# Antibody substitutions against an OmpA family protein

Target, an OmpA family protein: MVRALKPPPVRSRGLGRSLMVERAQIDLTVEFDFDSARLRPESLPLLDRLASAMKSDGLKGLRFRIEGHTDAVGSPDYNMKLSNRRAQSVGDFLGVQGVDQARLESVGKGASEPIVPADPLAAANRRVRIVTIE

Starting antibody Fv, with heavy (HC) and light (LC) chains each numbered sequentially: VH: QVQLVESGGGVVQPGRSLRLSCAASGFTFSDSSMHWVRQAPGKGLEWVAIIWADGGSTYYADSVKGRFTISRDNSKNTLHLQMNSLRAEDTAIYYCARENIRLEGYGGLEYIDVWGQGTTVTVSS VL: QSVLTQPPSVSEAPRQRVTISCSGSSSNKRIREINWYQQFPGKAPKLLIYYDDERASGVSDRFSGSKSGTSASLAISGLQSEDEAYYYCAAELFSFGPWVFGGGTKLTVL

Computed backbone of the complex, before any changes:
């Protein structure tokens, strides 16, 4: 987690970015019931590890965006709202685990950014993405 | 009509056990997460436990964790609370409560909408 | 851990308006959507308001809910003697199932 969320060195940021540069983000499978933004207890150990990583010396002081993602089943408006609520659920839990809420930005992406673009209905598109934004 | 009917309350000594039941009718029981909520005499409402609709996950208040077990039988439309190692502070009315989820306009938010009449548990010597 | 704080009691004259507050503790960074319940002595709680401001089916429009920042309110207009009851706010804690109830507010209609 720490390595995947650590941004490139400040000097390398001045060189521009390409699709071949390692990105400071991770995709997590967080279990939700159908049409629900409630976390299952089985997902809490993963999110505890994420919170620990965010509080570690390697990531301390950085800010993160928590993105909710859905598959393409359902209306775009509904998927945006559900994905936003799912991102908020993850953010709220991280706050309870001691991550300063000021470091977190929770947003929904609906089905707009599939991880499997060739199959917008694939279950793999239902995920939470953590992106380093500072 | 959505209806929840609790049973199994009674008077017991500290350290003993009781098993509460809740009979559900008028809705698809297997679609709803279910809760137990209790109310001590002269006190407010205290959440006790949740069981997910499929029975696959449970979660407990710290005050009962390790002593109480929530369970459900979706084939019989029943919810249960096994209460072991009872203490005086467990004295309360215990309510069975249904959770609903409204999808329209809110992106799937849960709320407790229906309560049973309660069953009284008294733990005293 | 979060605690929802309500005044222990409120009172007001018939036909007037009263508000009942519900506030998150200082350790709670965000109050989630608030539900409101009415409870008469010896009876089960009854849902009045869910999602901060949505009235449950069959609830009079004299009841309304609102939320601003870390605080929520239940307002009751045109007070009637049958409104004398306990009123509880509630929210889901941590987005994984635990519910937290406020301590309850006893409404007295003078």
């Amino acid at each position: 987690m720490v390595r995947a969320l650590k941004p490139p060195p400040v000097r390398s940021r001045g060189l521009g970015r390409s699709l071949m540069v390692e990105r400071a983000q991770i995709d997590l499978t967080v279990e939700f019931d159908f049409d629900s933004a409630r976390l299952r207890p089985e997902s809490l150990p993963l999110l505890d590890r994420l919170a620990s990583a965010m509080k570690s010396d390697g990531l301390k002081g950085l800010r993160f965006r928590i993105e909710g993602h859905t598959d393409a089943v359902g209306s775009p408006d509904y998927n945006m709202k559900l994905s936003n609520r799912r991102a908020q659920s993850v953010g709220d839990f991280l706050g309870v685990q001691g991550v300063d809420q000021a470091r977190l930005e929770s947003v929904g992406k609906g089905a707009s950014e599939p991880i499997v673009p060739a199959d917008p209905l694939a279950a793999a598109n239902r995920r939470v993405r953590i992106v380093t934004i500072e | 009509q959505v209806q929840l009917v609790e049973s199994g309350g009674g008077v017991v000594q500290p350290g003993r056990s009781l098993r509460l039941s809740c009979a559900a009718s008028g809705f698809t029981f297997s679609d709803s997460s279910m809760h137990w909520v209790r109310q001590a005499p002269g006190k407010g409402l205290e959440w006790v436990a949740i069981i997910w609709a499929d029975g696959g996950s449970t979660y407990y208040a710290d005050s009962v964790k390790g002593r109480f077990t929530i369970s459900r039988d979706n084939s019989k439309n029943t919810l249960h609370l096994q209460m072991n190692s009872l203490r005086a502070e467990d004295t309360a009315i215990y309510y069975c409560a249904r959770e609903n989820i409204r999808l329209e306009g809110y992106g799937g938010l849960e709320y407790i909408d229906v309560w049973g009449q309660g069953t009284t548990v008294t733990v005293s010597s | 851990q979060s605690v929802l704080t309500q005044p222990p009691s409120v009172s007001e004259a018939p036909r007037q308006r009263v508000t009942i507050s519900c506030s998150g503790s200082s350790s709670n960074k965000r109050i989630r959507e608030i539900n409101w319940y009415q409870q008469f002595p010896g009876k089960a709680p009854k849902l009045l308001i869910y999602y901060d401001d949505e009235r449950a089916s069959g609830v009079s429009d004299r009841f309304s809910g609102s939320k601003s920042g870390t605080s929520a309110s239940l307002a009751i207009s045109g007070l009637q003697s049958e409104d004398e009851a306990y009123y509880y706010c509630a929210a889901e804690l941590f987005s994984f199932g635990p519910w937290v109830f406020g301590g309850g507010t006893k409404l007295t209609v003078l």

All structures and binding effects described here are computed rather than measured.

## LC Phe94Val

Q: What follows when LC Phe94Val trades an aromatic ring for a small branched side chain?

A: Predicted affinity is about the same, so the parent sequence stays. Both side chains rest against target Val96, which suggests that this contact does not need a ring.

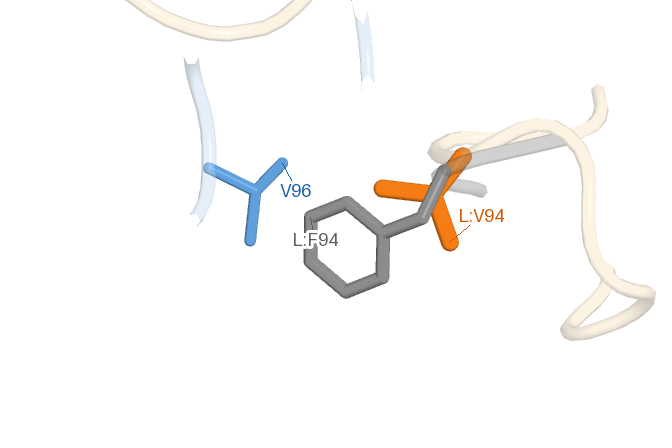
LC Phe94Val beside target Val96, with the old side chain gray, the new one orange and the target blue. Only one of the repeated predictions is pictured each time, with dashes for its possible hydrogen bonds; a bond that most other predictions lack is treated as absent in the text.

## HC Trp52Tyr + HC Glu110Asp + LC Arg30Lys + LC Phe96Lys

Q: How do three conservative substitutions fare alongside LC Phe96Lys?

A: Predicted affinity is much lower, and the candidate is dropped with no reliable model of its complex. In the parent sequence, HC Trp52 lies against target Arg38, Arg40 and Pro41, and HC Glu110 hydrogen-bonds to target Ser36. LC Phe96 meets target Leu39, Leu44 and Phe93, a hydrophobic patch that probably suits lysine poorly, although no substitution is isolated.

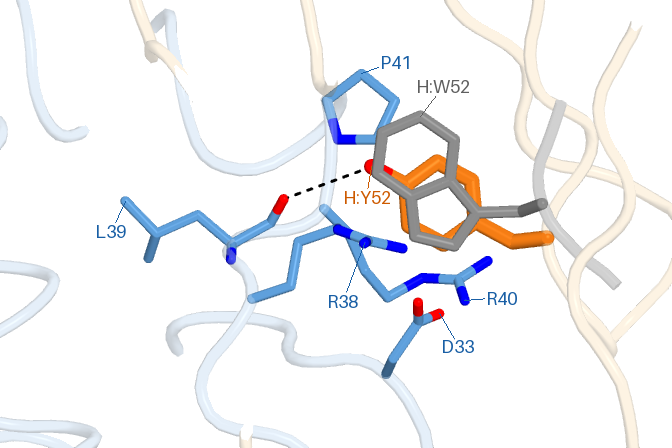
HC Trp52Tyr near target Arg38, Arg40 and Pro41.

## HC Trp52Asp + HC Ile101Asn + LC Ser95Asn

Q: What do an aspartate and two asparagines do at these contact positions?

A: They leave predicted affinity far lower and are discarded. The antibody cannot be placed with confidence. Aspartate might attract the target's arginines, but it lacks tryptophan's broad packing surface. Changing HC Ile101, beside target Ser36, or LC Ser95, beside target Ser89, could also contribute.

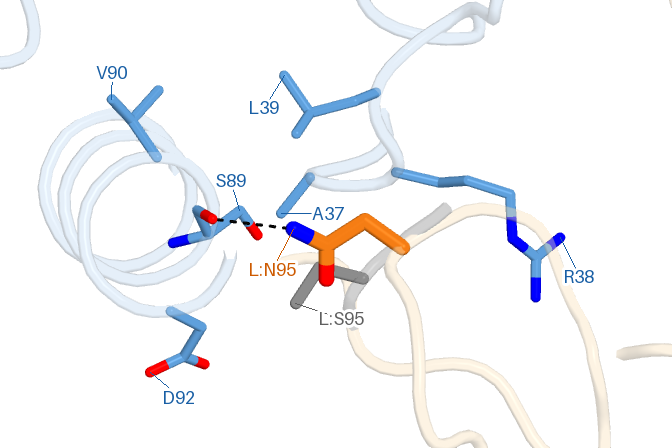
LC Ser95Asn near target Leu39, Ser89 and Asp92.

## HC Ile50Tyr + HC Ile101Val + HC Tyr106Pro

Q: What if HC Ile50 grows, HC Ile101 shrinks and HC Tyr106 becomes proline?

A: The parent sequence stays, as predicted affinity is much lower. No dependable binding geometry emerges. HC Tyr106 had a backbone hydrogen bond to target Arg85, which proline might distort, while tyrosine at HC 50 might crowd target Arg38.

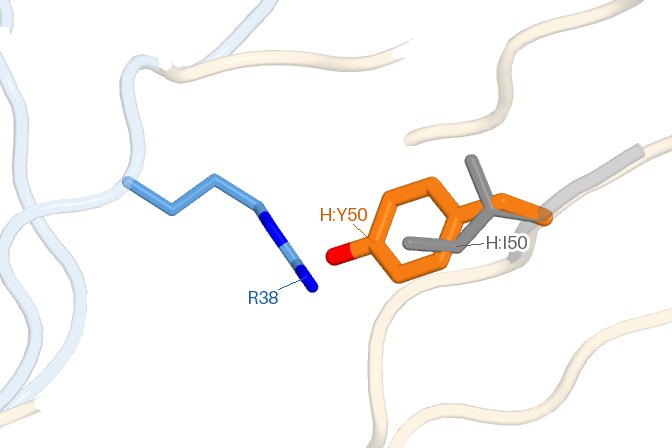
HC Ile50Tyr laid onto the parent's pose beside target Arg38.

## HC Asp54Pro + HC Gly108Asp + LC Glu33Gln + LC Phe96Leu

Q: How does this candidate fare, with two acids removed, one added and a ring replaced?

A: Its predicted affinity is far lower, and it is set aside with its placement uncertain. Two salt bridges lose their acid: HC Asp54 to target Arg40, and LC Glu33 to target Arg85. That is a plausible cost, but the four effects cannot be separated.

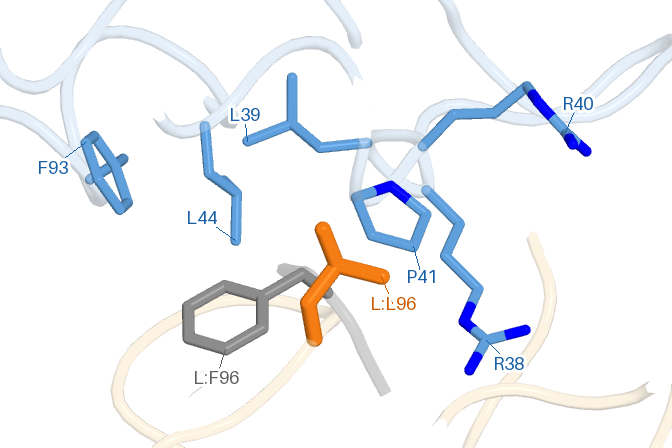
LC Phe96Leu near target Leu39, Leu44 and Phe93.

## HC Asp54Ser

Q: What does HC Asp54Ser do alone?

A: Predicted affinity is much lower, so aspartate stays. Serine can hydrogen-bond but has no charge to pair with target Arg40. The complex is no longer modelled reliably, which suggests that this salt bridge is an anchor.

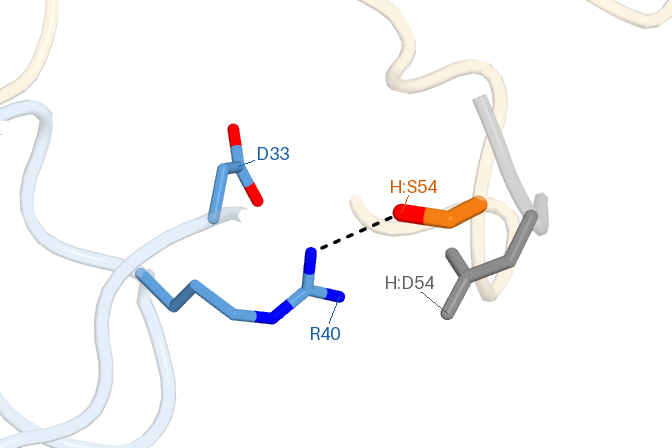
HC Asp54Ser near target Asp33 and Arg40.

## HC Tyr106Ser + HC Leu109Trp + LC Arg32Asp + LC Gly97Leu

Q: What comes of three size changes and a charge reversal?

A: Predicted affinity is lower, and none is kept. HC Ser106 lacks the backbone hydrogen bond to target Arg85, although HC Trp109 now leans on that arginine. The LC 32 salt bridge to target Asp92 disappears, as expected between two acids. LC Leu97 finds no lasting partner, and HC Leu103 loses contact with target Asp35.

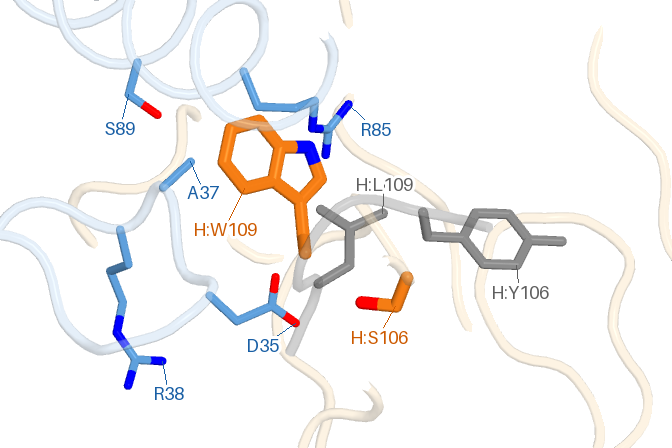
HC Tyr106Ser + HC Leu109Trp near target Asp35 and Arg85, with the parent laid onto the new pose.

## HC Leu109Gly

Q: HC Leu109 only grazes target Arg85, so what happens with glycine there?

A: Predicted affinity is far lower, and leucine is retained. The contacts do not explain this: glycine also grazes target Arg85, and LC Glu92 even gains packing against target Arg38. Perhaps a side chain here helps hold the loop's shape.

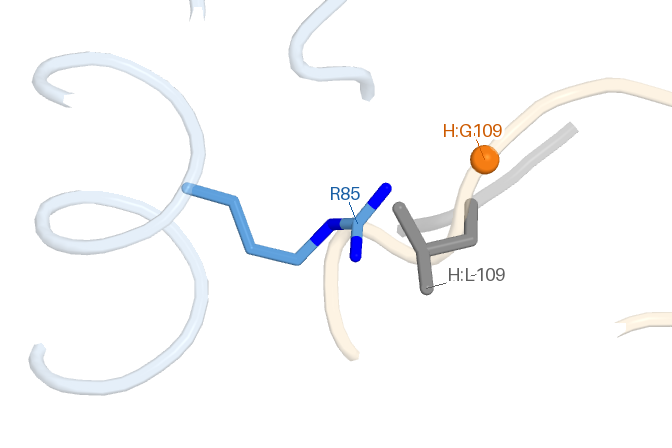
HC Leu109Gly beside target Arg85.

## HC Ser57Asn + HC Tyr106Phe + LC Arg30Lys + LC Phe96Lys

Q: How do the two LC lysines fare with HC Ser57Asn + HC Tyr106Phe?

A: Much lower predicted affinity rules this candidate out, and its new contacts cannot be read reliably. Lysine again replaces the hydrophobic LC Phe96. Asparagine may also disturb the hydrogen bonds from HC Ser57 to target Arg40 and Glu42.

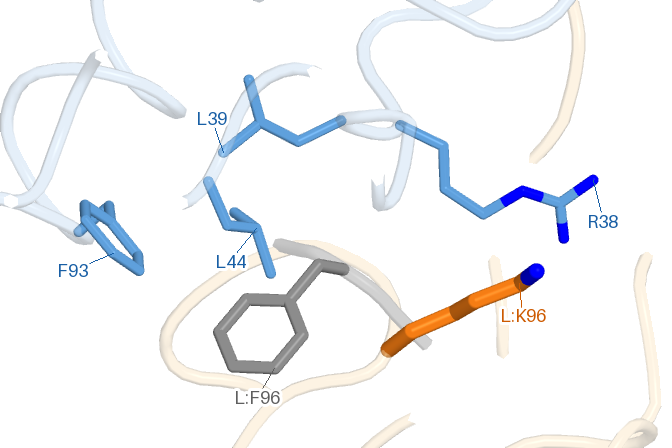
LC Phe96Lys near target Leu39, Leu44 and Phe93.

## LC Ser95Ala

Q: What is the effect of removing a hydroxyl through LC Ser95Ala?

A: Predicted affinity is higher, and this becomes the parent sequence. Alanine keeps the backbone hydrogen bond with target Leu39 and the packing against target Ser89, while LC Arg30 settles against target Gln88. The hydroxyl appears unnecessary, and may have been costly to bury.

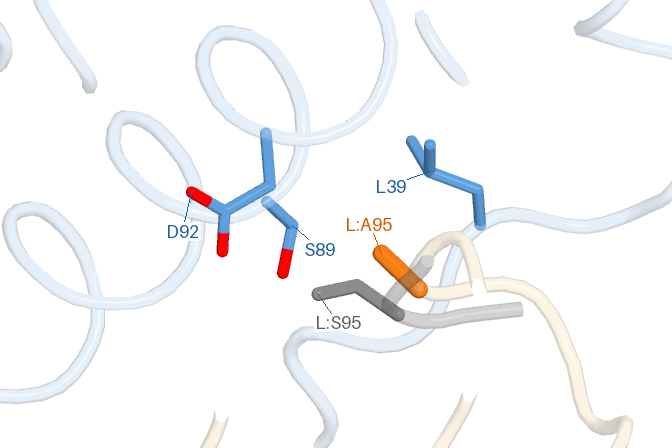
LC Ser95Ala near target Leu39, Ser89 and Asp92.

## HC Leu109Val + LC Phe94Val + LC Gly97Pro

Q: What happens when two valines and a proline enter the loops?

A: The candidate has higher predicted affinity, and all three carry forward. HC Val109 still meets target Arg85, and HC Gly108 gains a backbone hydrogen bond to it. LC Val94 reaches target Asp92 and Phe93 as well as Val96. LC Pro97 has no persistent contact but may stiffen its loop.

Some contacts are lost, including the backbone bond from LC Ala95 to target Leu39. The gain belongs to the combination.

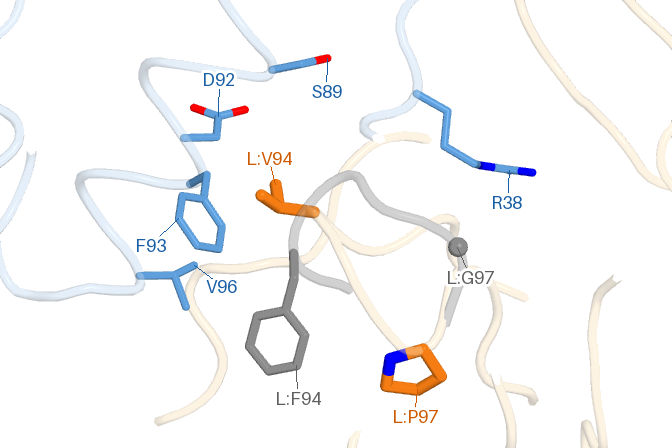
LC Phe94Val + LC Gly97Pro near target Arg38, Asp92, Phe93 and Val96.

## LC Arg30Lys

Q: What does LC Arg30Lys do by itself?

A: Predicted affinity is essentially unchanged, and arginine stays. Packing at this position moves from target Val96 to Asp92. Either long, positive side chain seems acceptable, so this substitution probably did not drive the earlier losses.

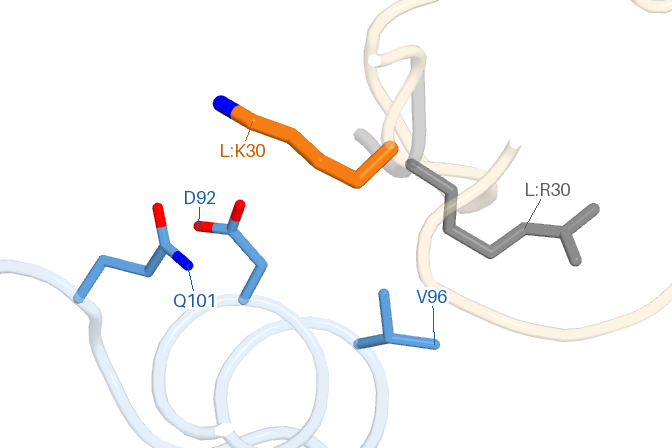
LC Arg30Lys near target Asp92, Val96 and Gln101.

## HC Ile101Tyr + LC Lys29Tyr + LC Phe96Leu + LC Pro98Val

Q: How do two new tyrosines fare with LC Phe96Leu + LC Pro98Val?

A: Together they give higher predicted affinity and a new parent sequence. LC Tyr29 reaches target Val96, whereas lysine had no stable contact. HC Tyr101 keeps isoleucine's contact with target Asp35. LC Leu96 meets target Phe93, while the phenylalanine in the preceding parent lay against target Arg40, Pro41 and Leu44. LC Val98 makes no lasting contact.

HC Trp52 also gains a hydrogen bond to target Asp33. The new packing along the target helix may help, but no single substitution can be credited.

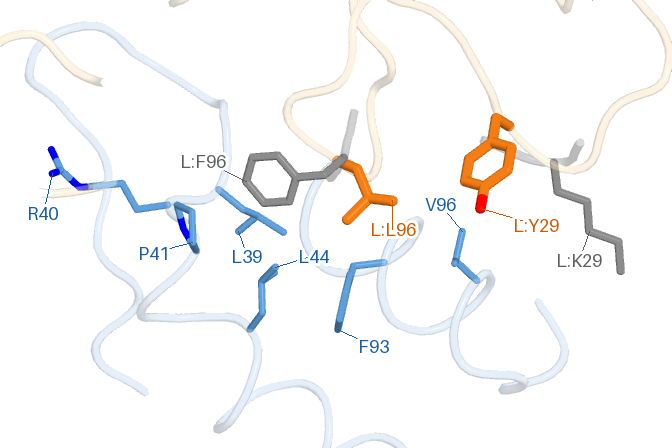
LC Phe96Leu + LC Lys29Tyr near target Leu44, Phe93 and Val96.

## HC Ser33Asp + HC Trp52Ile + HC Glu110Ala

Q: Around target Arg38, what comes of adding one acid, removing another and replacing tryptophan?

A: Predicted affinity ends up far lower, so the parent sequence stands. No trustworthy complex emerges. Isoleucine cannot reproduce HC Trp52's flat surface or side-chain hydrogen bonding, and alanine cannot form HC Glu110's salt bridge with target Arg38. HC Asp33 apparently does not compensate.

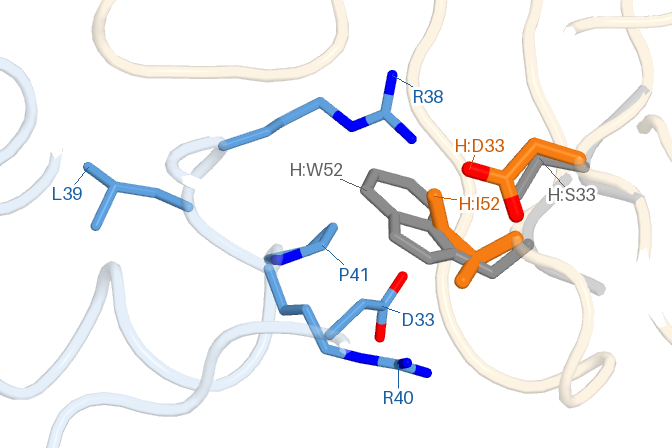
HC Trp52Ile + HC Ser33Asp laid onto the parent's pose near target Asp33, Arg38 and Arg40.

## The final sequence and the target's preferences

The best design carries HC Ile101Tyr + HC Leu109Val + LC Lys29Tyr + LC Phe94Val + LC Ser95Ala + LC Phe96Leu + LC Gly97Pro + LC Pro98Val. Its predicted affinity is much higher than the starting antibody's, and its interface is modelled with confidence.

Final sequence: VH: QVQLVESGGGVVQPGRSLRLSCAASGFTFSDSSMHWVRQAPGKGLEWVAIIWADGGSTYYADSVKGRFTISRDNSKNTLHLQMNSLRAEDTAIYYCARENYRLEGYGGVEYIDVWGQGTTVTVSS VL: QSVLTQPPSVSEAPRQRVTISCSGSSSNYRIREINWYQQFPGKAPKLLIYYDDERASGVSDRFSGSKSGTSASLAISGLQSEDEAYYYCAAELVALPVWVFGGGTKLTVL

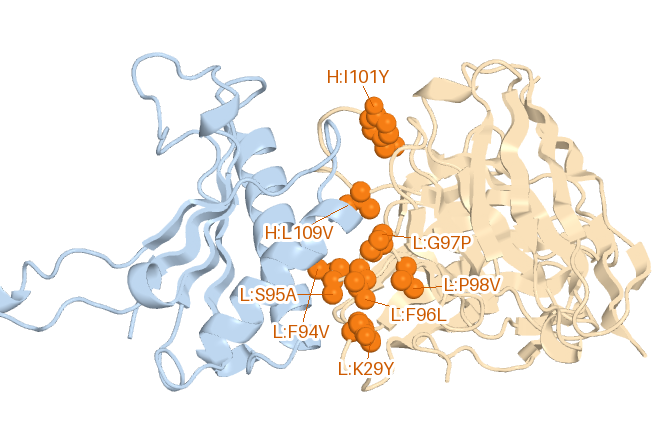
The final complex, with the target pale blue, the antibody pale orange and substituted side chains as orange spheres.

The predictions favor acids facing the target's arginines: HC Asp54 for Arg40, HC Glu99, HC Glu110 and LC Glu92 for Arg38, and LC Glu33 for Arg85. Of these, only HC Asp54 is tested alone. They also favor keeping HC Trp52 across target Arg38, Arg40 and Pro41, and the HC 106–107 backbone within hydrogen-bonding reach of target Arg85.

Along the target helix from Gln88 to Val96, the favored design offers uncharged packing from LC Tyr29, Val94, Ala95 and Leu96, with LC Arg30 supplying a positive partner for target Asp92.

The predictions argue most directly against serine at HC 54 and glycine at HC 109. Lysine at LC 96 and replacements for HC Trp52 also look unfavorable, although that evidence comes only from combined substitutions.